Interviewer: We start with a 94-residue minibinder against N-acetylhexosamine 1-kinase from Erysipelothrix.

Target: METIPQFHDTPARYLAFHRAILQNVATRKEQVSREIDFVLAREDFSHTLMDLQAAGELPLRVTHNDTKINNVLFDEKTNKALCVIDLDTVMPGLSVNDFGDAIRFGASTATEDERDLSNVHFDLELYKTYVKGYLSTCGQSLTKTEKAMLPTGAKMMTLECGMRFLADHLAGDVYFHISREGQNLDRARTQFRLVEEMEKSWGQMHIVVEQTH

Starting binder: QRIRLVRTFETRRRRVRFAVELDDDDAARILEVLAGFVFHLGFYAGILNAFEERFDRRGDRRANFRRAYRFVEDRLDSAERRYRRFVRRLRRRR

This is the structural model for those sequences.
Amino acid sequence: METIPQFHDTPARYLAFHRAILQNVATRKEQVSREIDFVLAREDFSHTLMDLQAAGELPLRVTHNDTKINNVLFDEKTNKALCVIDLDTVMPGLSVNDFGDAIRFGASTATEDERDLSNVHFDLELYKTYVKGYLSTCGQSLTKTEKAMLPTGAKMMTLECGMRFLADHLAGDVYFHISREGQNLDRARTQFRLVEEMEKSWGQMHIVVEQTH
Amino acid sequence: QRIRLVRTFETRRRRVRFAVELDDDDAARILEVLAGFVFHLGFYAGILNAFEERFDRRGDRRANFRRAYRFVEDRLDSAERRYRRFVRRLRRRR
Repeated sequence: METIPQFHDTPARYLAFHRAILQNVATRKEQVSREIDFVLAREDFSHTLMDLQAAGELPLRVTHNDTKINNVLFDEKTNKALCVIDLDTVMPGLSVNDFGDAIRFGASTATEDERDLSNVHFDLELYKTYVKGYLSTCGQSLTKTEKAMLPTGAKMMTLECGMRFLADHLAGDVYFHISREGQNLDRARTQFRLVEEMEKSWGQMHIVVEQTH
Repeated sequence: QRIRLVRTFETRRRRVRFAVELDDDDAARILEVLAGFVFHLGFYAGILNAFEERFDRRGDRRANFRRAYRFVEDRLDSAERRYRRFVRRLRRRR
């Protein structure tokens, strides 16, 4: 099977993000300086999973990357033909990225584009439920390092998603579909809020994984 | 080479059955792809089972928990449909 590049290369997303800031195509940079600072402050963290993978401590596994599959499925007329026939859409990837994307969406108390950030919380009880379910079927197949990196996967995928929304806001809303002005910025802010809350709950996120059988 | 892969994932509300038999020279390559589907289906089914257990034991009726359950249910349905399409296309390719 021919190896396909990973979708969730967070360091590569930072390179694209720096370019989006420099280009400032939509002249929006000054209105989002706090959000930019939030992302840049976490750039060292963005290397964590890829560094472990490069060191041989996180295996690549044959998975369906939901982000790539979603990109193929956005064209409903062609999705059925492309999705079923093309064996090249199956990609090696990190198991913690699949977990993390599910947590990013599922453990939030609000929708992705919520405008009132006081409604946006990371629900630790939802997180516990996800961890229990994930480990109940996948746990025997995961290495010790993979289990230890589940909280990191959750934070990494949430940060990456917020950064991509912010980069598109800076670029003029050209990559993600919007239905209203500022929707990509609202999406970015909800993700950054979730990252903040994961950081506040960091110890508990690890304890949950350690204590789940 | 003949390879049979059968897996059943059950929750209290659903049963998802994955079953493929391969007799093709490409079996090893195709088996790696199918193992990925089985892993993904098990992933979502395990999470649904954990939510259903929480609902039954704790009576948890919070709206965000029910929303999370429906989200994972939609993901399982989507994964199952992709798996079924892949298997149909695989059989026609022969």

How does it sit?

Designer: Two binder helices lie against a largely helical face. Binder F39, F43, I47, F51 and V72 cover a patch around target Y130 and Y134, while binder F71 meets target F105. Binder E53 and R54 form salt bridges with target K132 and E125. Every structure and binding outcome here is computed, not measured.

Interviewer: If the binder had F to L at position 51 and F to A at position 65, would binding suffer?

Designer: No, predicted binding improves, making this mutant the reference. L51 keeps target T129 and Y130 but releases L126, while A65 keeps L126 and releases E125. The binder shifts, and its R62 gains a salt bridge with target D123. Shedding two bulky rings may let the helices settle better.

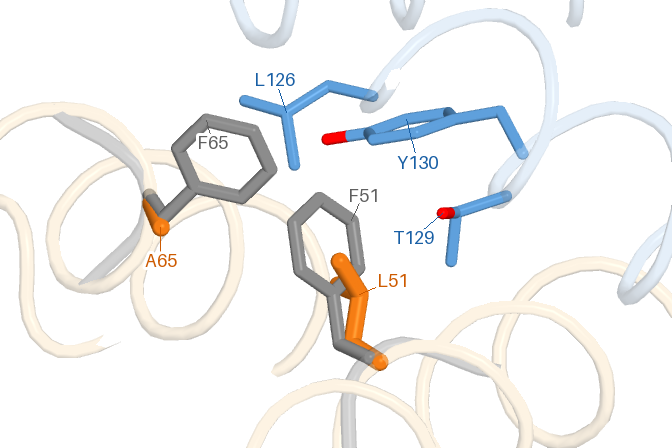
F to L at position 51 and F to A at position 65 near target L126, T129 and Y130, with old side chains gray, new ones orange and target residues blue. Only one of the repeated predictions is pictured each time, with dashes for its possible hydrogen bonds; the discussion ignores those that don't recur across predictions.

Interviewer: Is the interaction likely to be reinforced by A to N at position 35 and G to A at position 46?

Designer: No, it is likely undermined. Polar N35 loses alanine's packing against target L87 and V90. A46 presses on target G133, which glycine only grazed, and in the shifted pose binder F39 loses target Y134. Either substitution could be responsible.

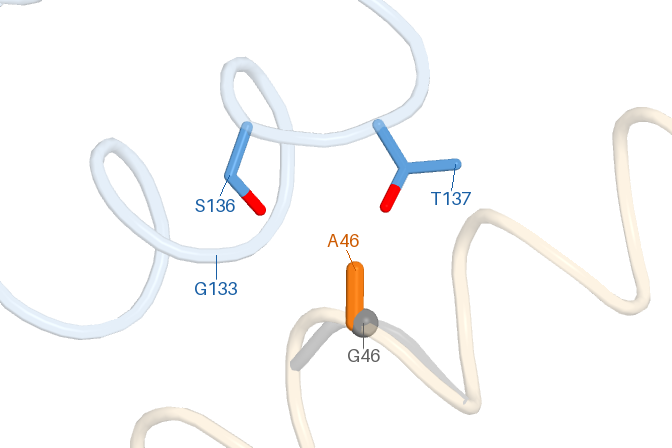
G to A at position 46, near target G133, S136 and T137.

Interviewer: With D to M at position 24 and R to P at position 67, should we expect improvement?

Designer: No, expect a steep decline, with no reliable binding pose. D24 only brushed target K80, but R67 hydrogen-bonded to the backbone of target F105, S108 and A110. Proline cannot donate those bonds and may distort the helix.

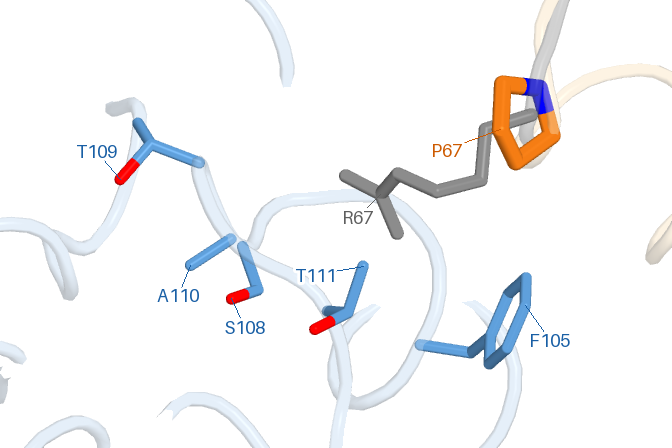
R to P at position 67, near target F105, S108 and A110.

Interviewer: Would I regret ordering F to L at position 43 with Y to L at position 44?

Designer: Probably; predicted binding gets much worse, and no convincing complex emerges. F43 sat against target D98, F99 and Y134, a space leucine may underfill. Y44 had no consistent target contact, though it could support the binder's fold.

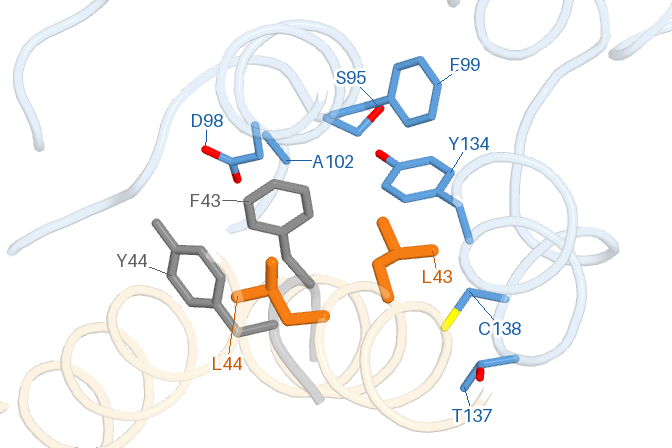
F to L at position 43 and Y to L at position 44, near target D98, F99 and Y134.

Interviewer: Were the binder to carry A to T at position 50 and R to L at position 67, how would it fare?

Designer: Likely far worse than the reference, with its placement uncertain. Leucine suits a helix but cannot replace arginine's hydrogen bonds. Branched threonine may also crowd target T129, where A50 rested.

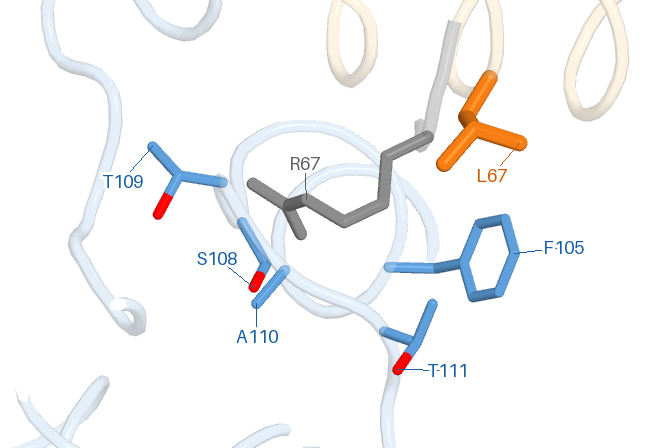
R to L at position 67, near target F105, S108 and A110.

Interviewer: Do F to D at position 43 and N to Y at position 64 reduce affinity?

Designer: Yes, predicted affinity falls sharply, leaving no trustworthy pose. Aspartate would put a negative charge beside target D98 and its aromatic neighbours. Tyrosine may be too large to reproduce N64's hydrogen bond to target D123 and fit against T109.

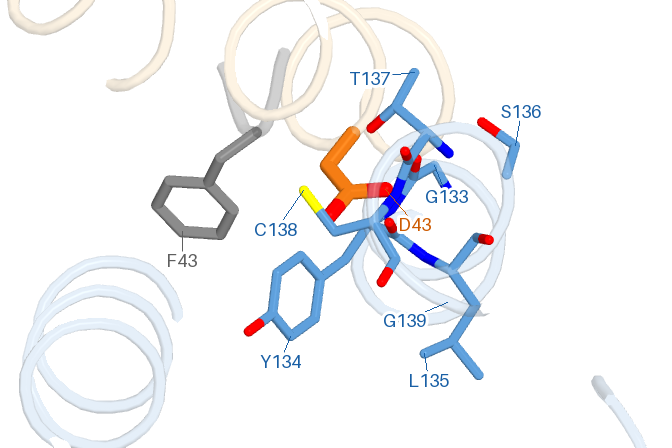
F to D at position 43, overlaid on the earlier pose near target Y134, T137 and C138.

Interviewer: Would binding suffer from A to S at position 50 and F to T at position 71?

Designer: Yes, badly, in the prediction: the mutant finds no dependable position. A50 lay against target T129, and F71 against A102 and F105. Both replacements add hydroxyls to nonpolar contacts and favor helices less, which may explain it.

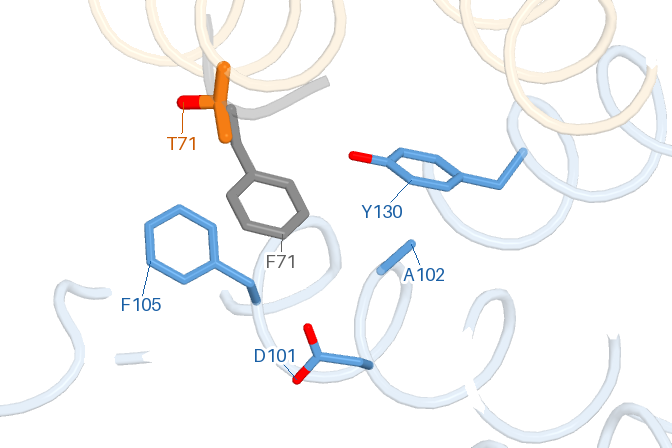
F to T at position 71, overlaid on the earlier pose near target A102 and F105.

Interviewer: Might A to V at position 50 and D to N at position 60 reinforce the interaction?

Designer: No, it is likely much weakened, with no clear binding arrangement. Valine may fit poorly against target T129. D60 hardly reached target L126, but losing its charge could affect the binder's loop.

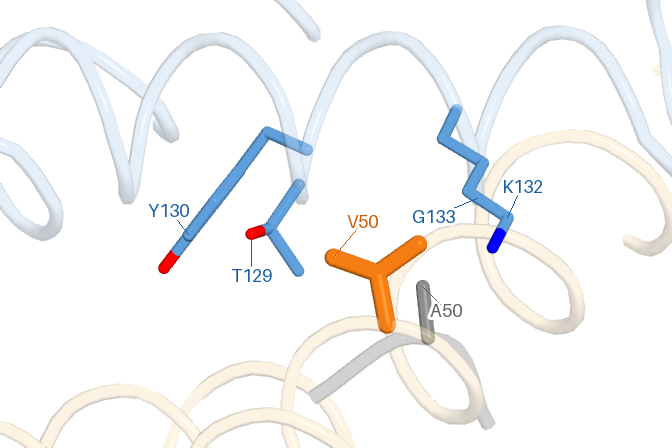
A to V at position 50, overlaid on the earlier pose near target T129 and G133.

Interviewer: Should we expect improvement from R to W at position 2 and F to T at position 39?

Designer: No, expect a large decline and no credible pose. R2 made no lasting target contact, whereas F39 spanned target M91, S95, Y134 and C138. Small, polar threonine probably cannot cover that surface.

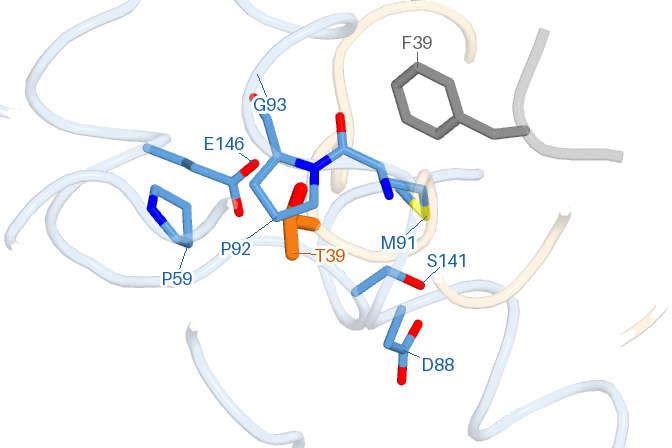
F to T at position 39, overlaid on the earlier pose near target M91, P92 and S141.

Interviewer: Is L to M at position 5 with R to I at position 67 an order I'd regret?

Designer: Probably; modelled binding is far worse. Position 5 has no stable target contact either way. The pose moves, and I67 merely skims target F105, without arginine's backbone hydrogen bonds. That loss is the likelier cause.

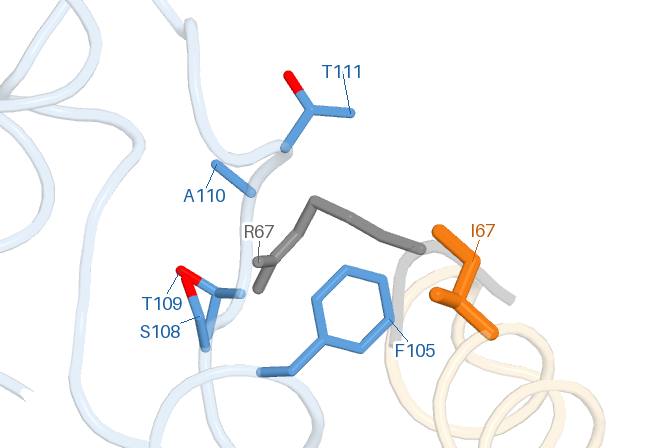
R to I at position 67, near target F105, S108 and A110.

Interviewer: How would R to L at position 2 and R to F at position 67 fare?

Designer: Likely far below the reference, without a reliable pose. R2 is outside the interface, and phenylalanine offers the target's backbone no hydrogen-bond donor. Bulk apparently cannot stand in for R67's chemistry.

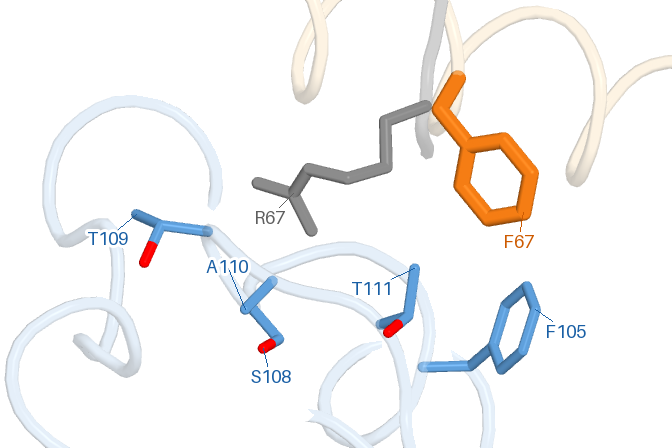
R to F at position 67, near target F105, S108 and A110.

Interviewer: Do G to Q at position 46 and F to W at position 71 lower affinity?

Designer: Yes, computed affinity drops steeply. Q46 presses on target G133, and W71 retains target A102 and F105. But the binder moves: its F43 loses target F99, and its A68 loses target Y130. The added bulk may wedge the surfaces apart.

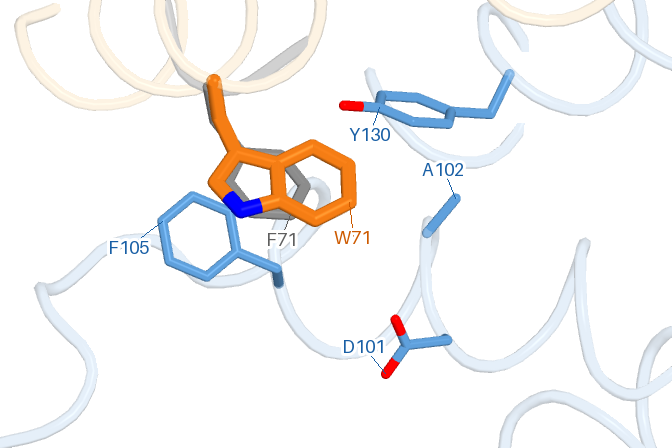
F to W at position 71, near target A102, F105 and Y130.

Interviewer: If we made G to A at position 42 and F to A at position 71, would binding suffer?

Designer: No, it is predicted to improve, and this becomes the reference. A42 keeps the backbone hydrogen bond to target T137, and A71 keeps target F105 while releasing A102. The pose shifts, even bringing binder R75 near the like-charged target R104. The contacts don't explain the gain, though alanine may stabilize both helices. Position 71 evidently needs no ring.

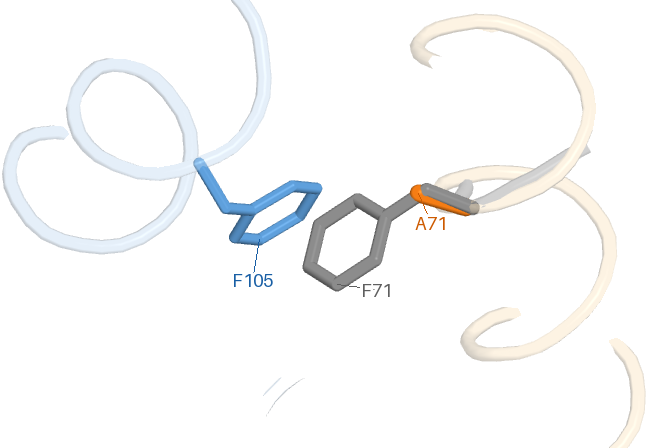
F to A at position 71, beside target F105.

Interviewer: Are F to L at position 39 and R to M at position 58 likely to strengthen the interaction?

Designer: No, they likely weaken it. As the pose shifts, L39 holds target C138 but loses S95 and Y134, suggesting the ring's reach matters. M58 also gives up a faint contact with target E125.

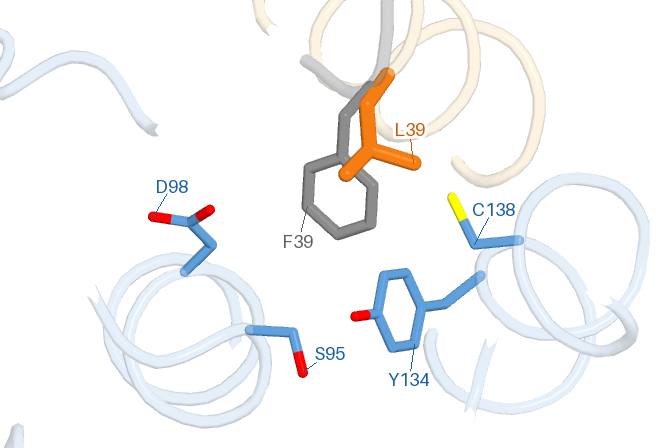
F to L at position 39, near target S95, Y134 and C138.

Interviewer: With A to S at position 27 and A to V at position 79, should we expect a better binder?

Designer: Yes, improvement is expected, and both substitutions carry forward. Position 27 stays clear of the target, while V79 just reaches target H64 in an adjusted pose. So little contact leaves the gain unexplained.

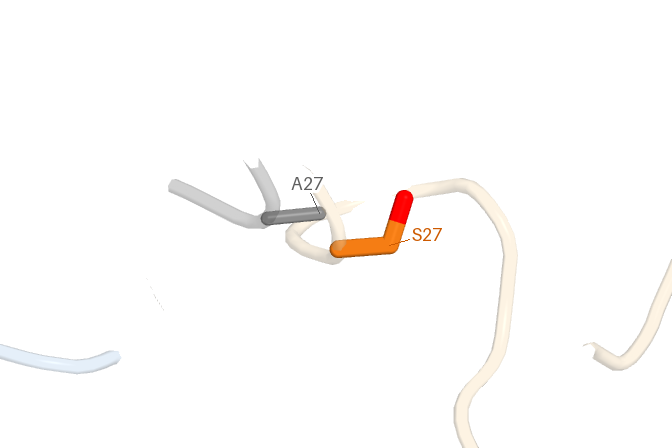
A to S at position 27, with no target residue close enough to draw.

Interviewer: Would I regret R to L at position 29 and I to V at position 47?

Designer: No, predicted binding improves, giving a new reference. R29 only grazed target V90, whereas L29 makes a hydrophobic contact with target L82. V47 keeps target Y130 and Y134. As the binder resettles, its F39 gains target L142 and its F43 loses target A102. Either substitution may deserve the credit.

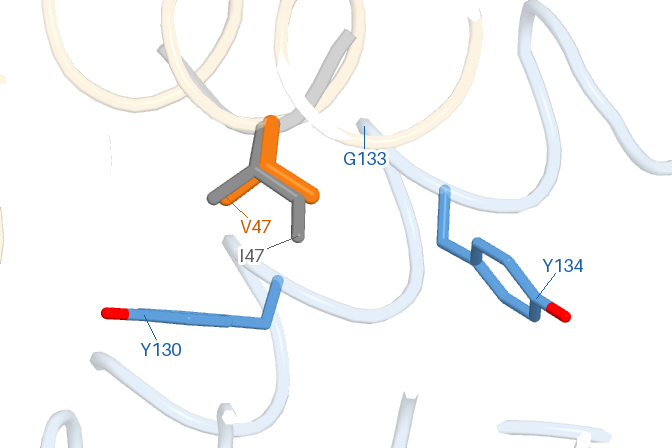
I to V at position 47, near target Y130, G133 and Y134.

Interviewer: How would A to S at position 50 with R to H at position 62 compare?

Designer: Likely far worse than the reference. S50 adds a hydrogen bond to target T129's backbone, but H62 loses the salt bridge with target D123. Binder F39 and L51 also lose target S95 and Y130, respectively. The new bond apparently cannot compensate.

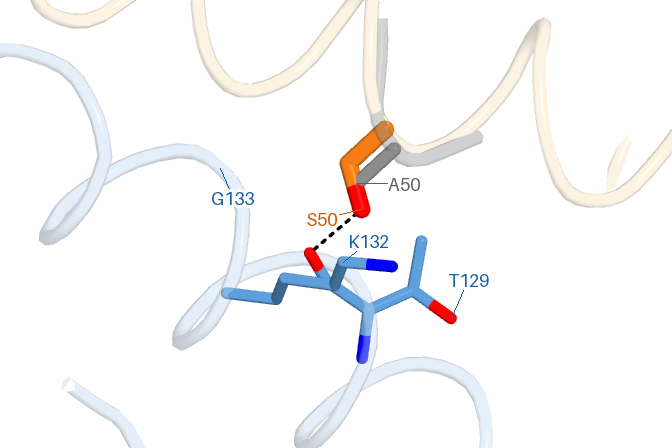
A to S at position 50, near target T129, K132 and G133.

Interviewer: Do V to I at position 47 and V to R at position 72 reduce affinity?

Designer: Yes, predicted affinity collapses, with no dependable pose. Isoleucine fitted against target Y130 and Y134 in earlier references, so suspicion falls on R72, which puts a long, charged side chain where valine met target Y130.

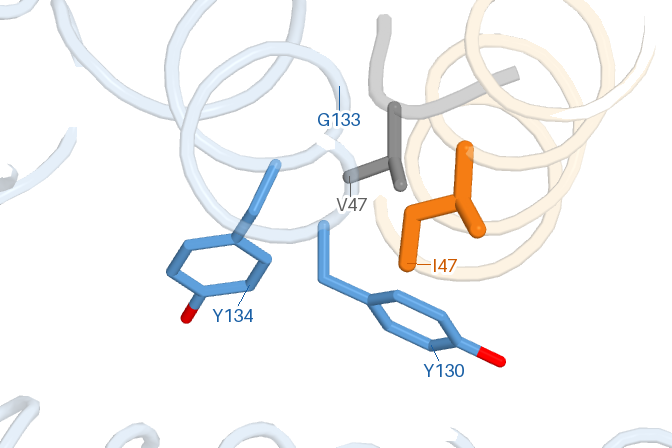
V to I at position 47, near target Y130, G133 and Y134.

Interviewer: Which design comes out best overall?

Designer: The reference carrying S27, L29, A42, V47, L51, A65, A71 and V79. It is predicted to bind far better than the start, with a confidently modelled interface.

Final binder: QRIRLVRTFETRRRRVRFAVELDDDDSALILEVLAGFVFHLAFYAGVLNALEERFDRRGDRRANARRAYRAVEDRLDSVERRYRRFVRRLRRRR

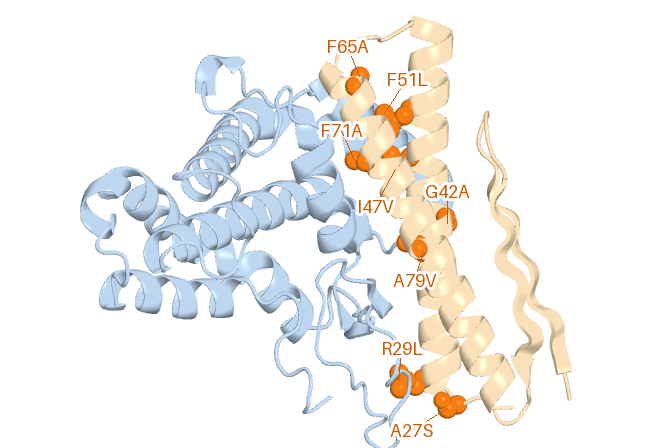
The final complex, with the target pale blue, the binder pale orange and side chains differing from the start as orange spheres.

Interviewer: What does this target want from a binder?

Designer: The predictions favor phenylalanines at binder positions 39 and 43 against target Y134, with aliphatic V47, L51 and V72 around target Y130. They favor small side chains nearby: glycine at 46, and alanine at 42, 50, 65 and 71. At the edges, they favor binder R67 hydrogen-bonding to the target's loop around T109, binder R62 and N64 engaging target D123, and binder L29 against target L82.

They disfavor shrinking the two phenylalanines, enlarging 46 or 50, putting charge at 43 or 72, and removing R67's hydrogen bonds. Since substitutions always come in pairs, each single-position preference remains an inference.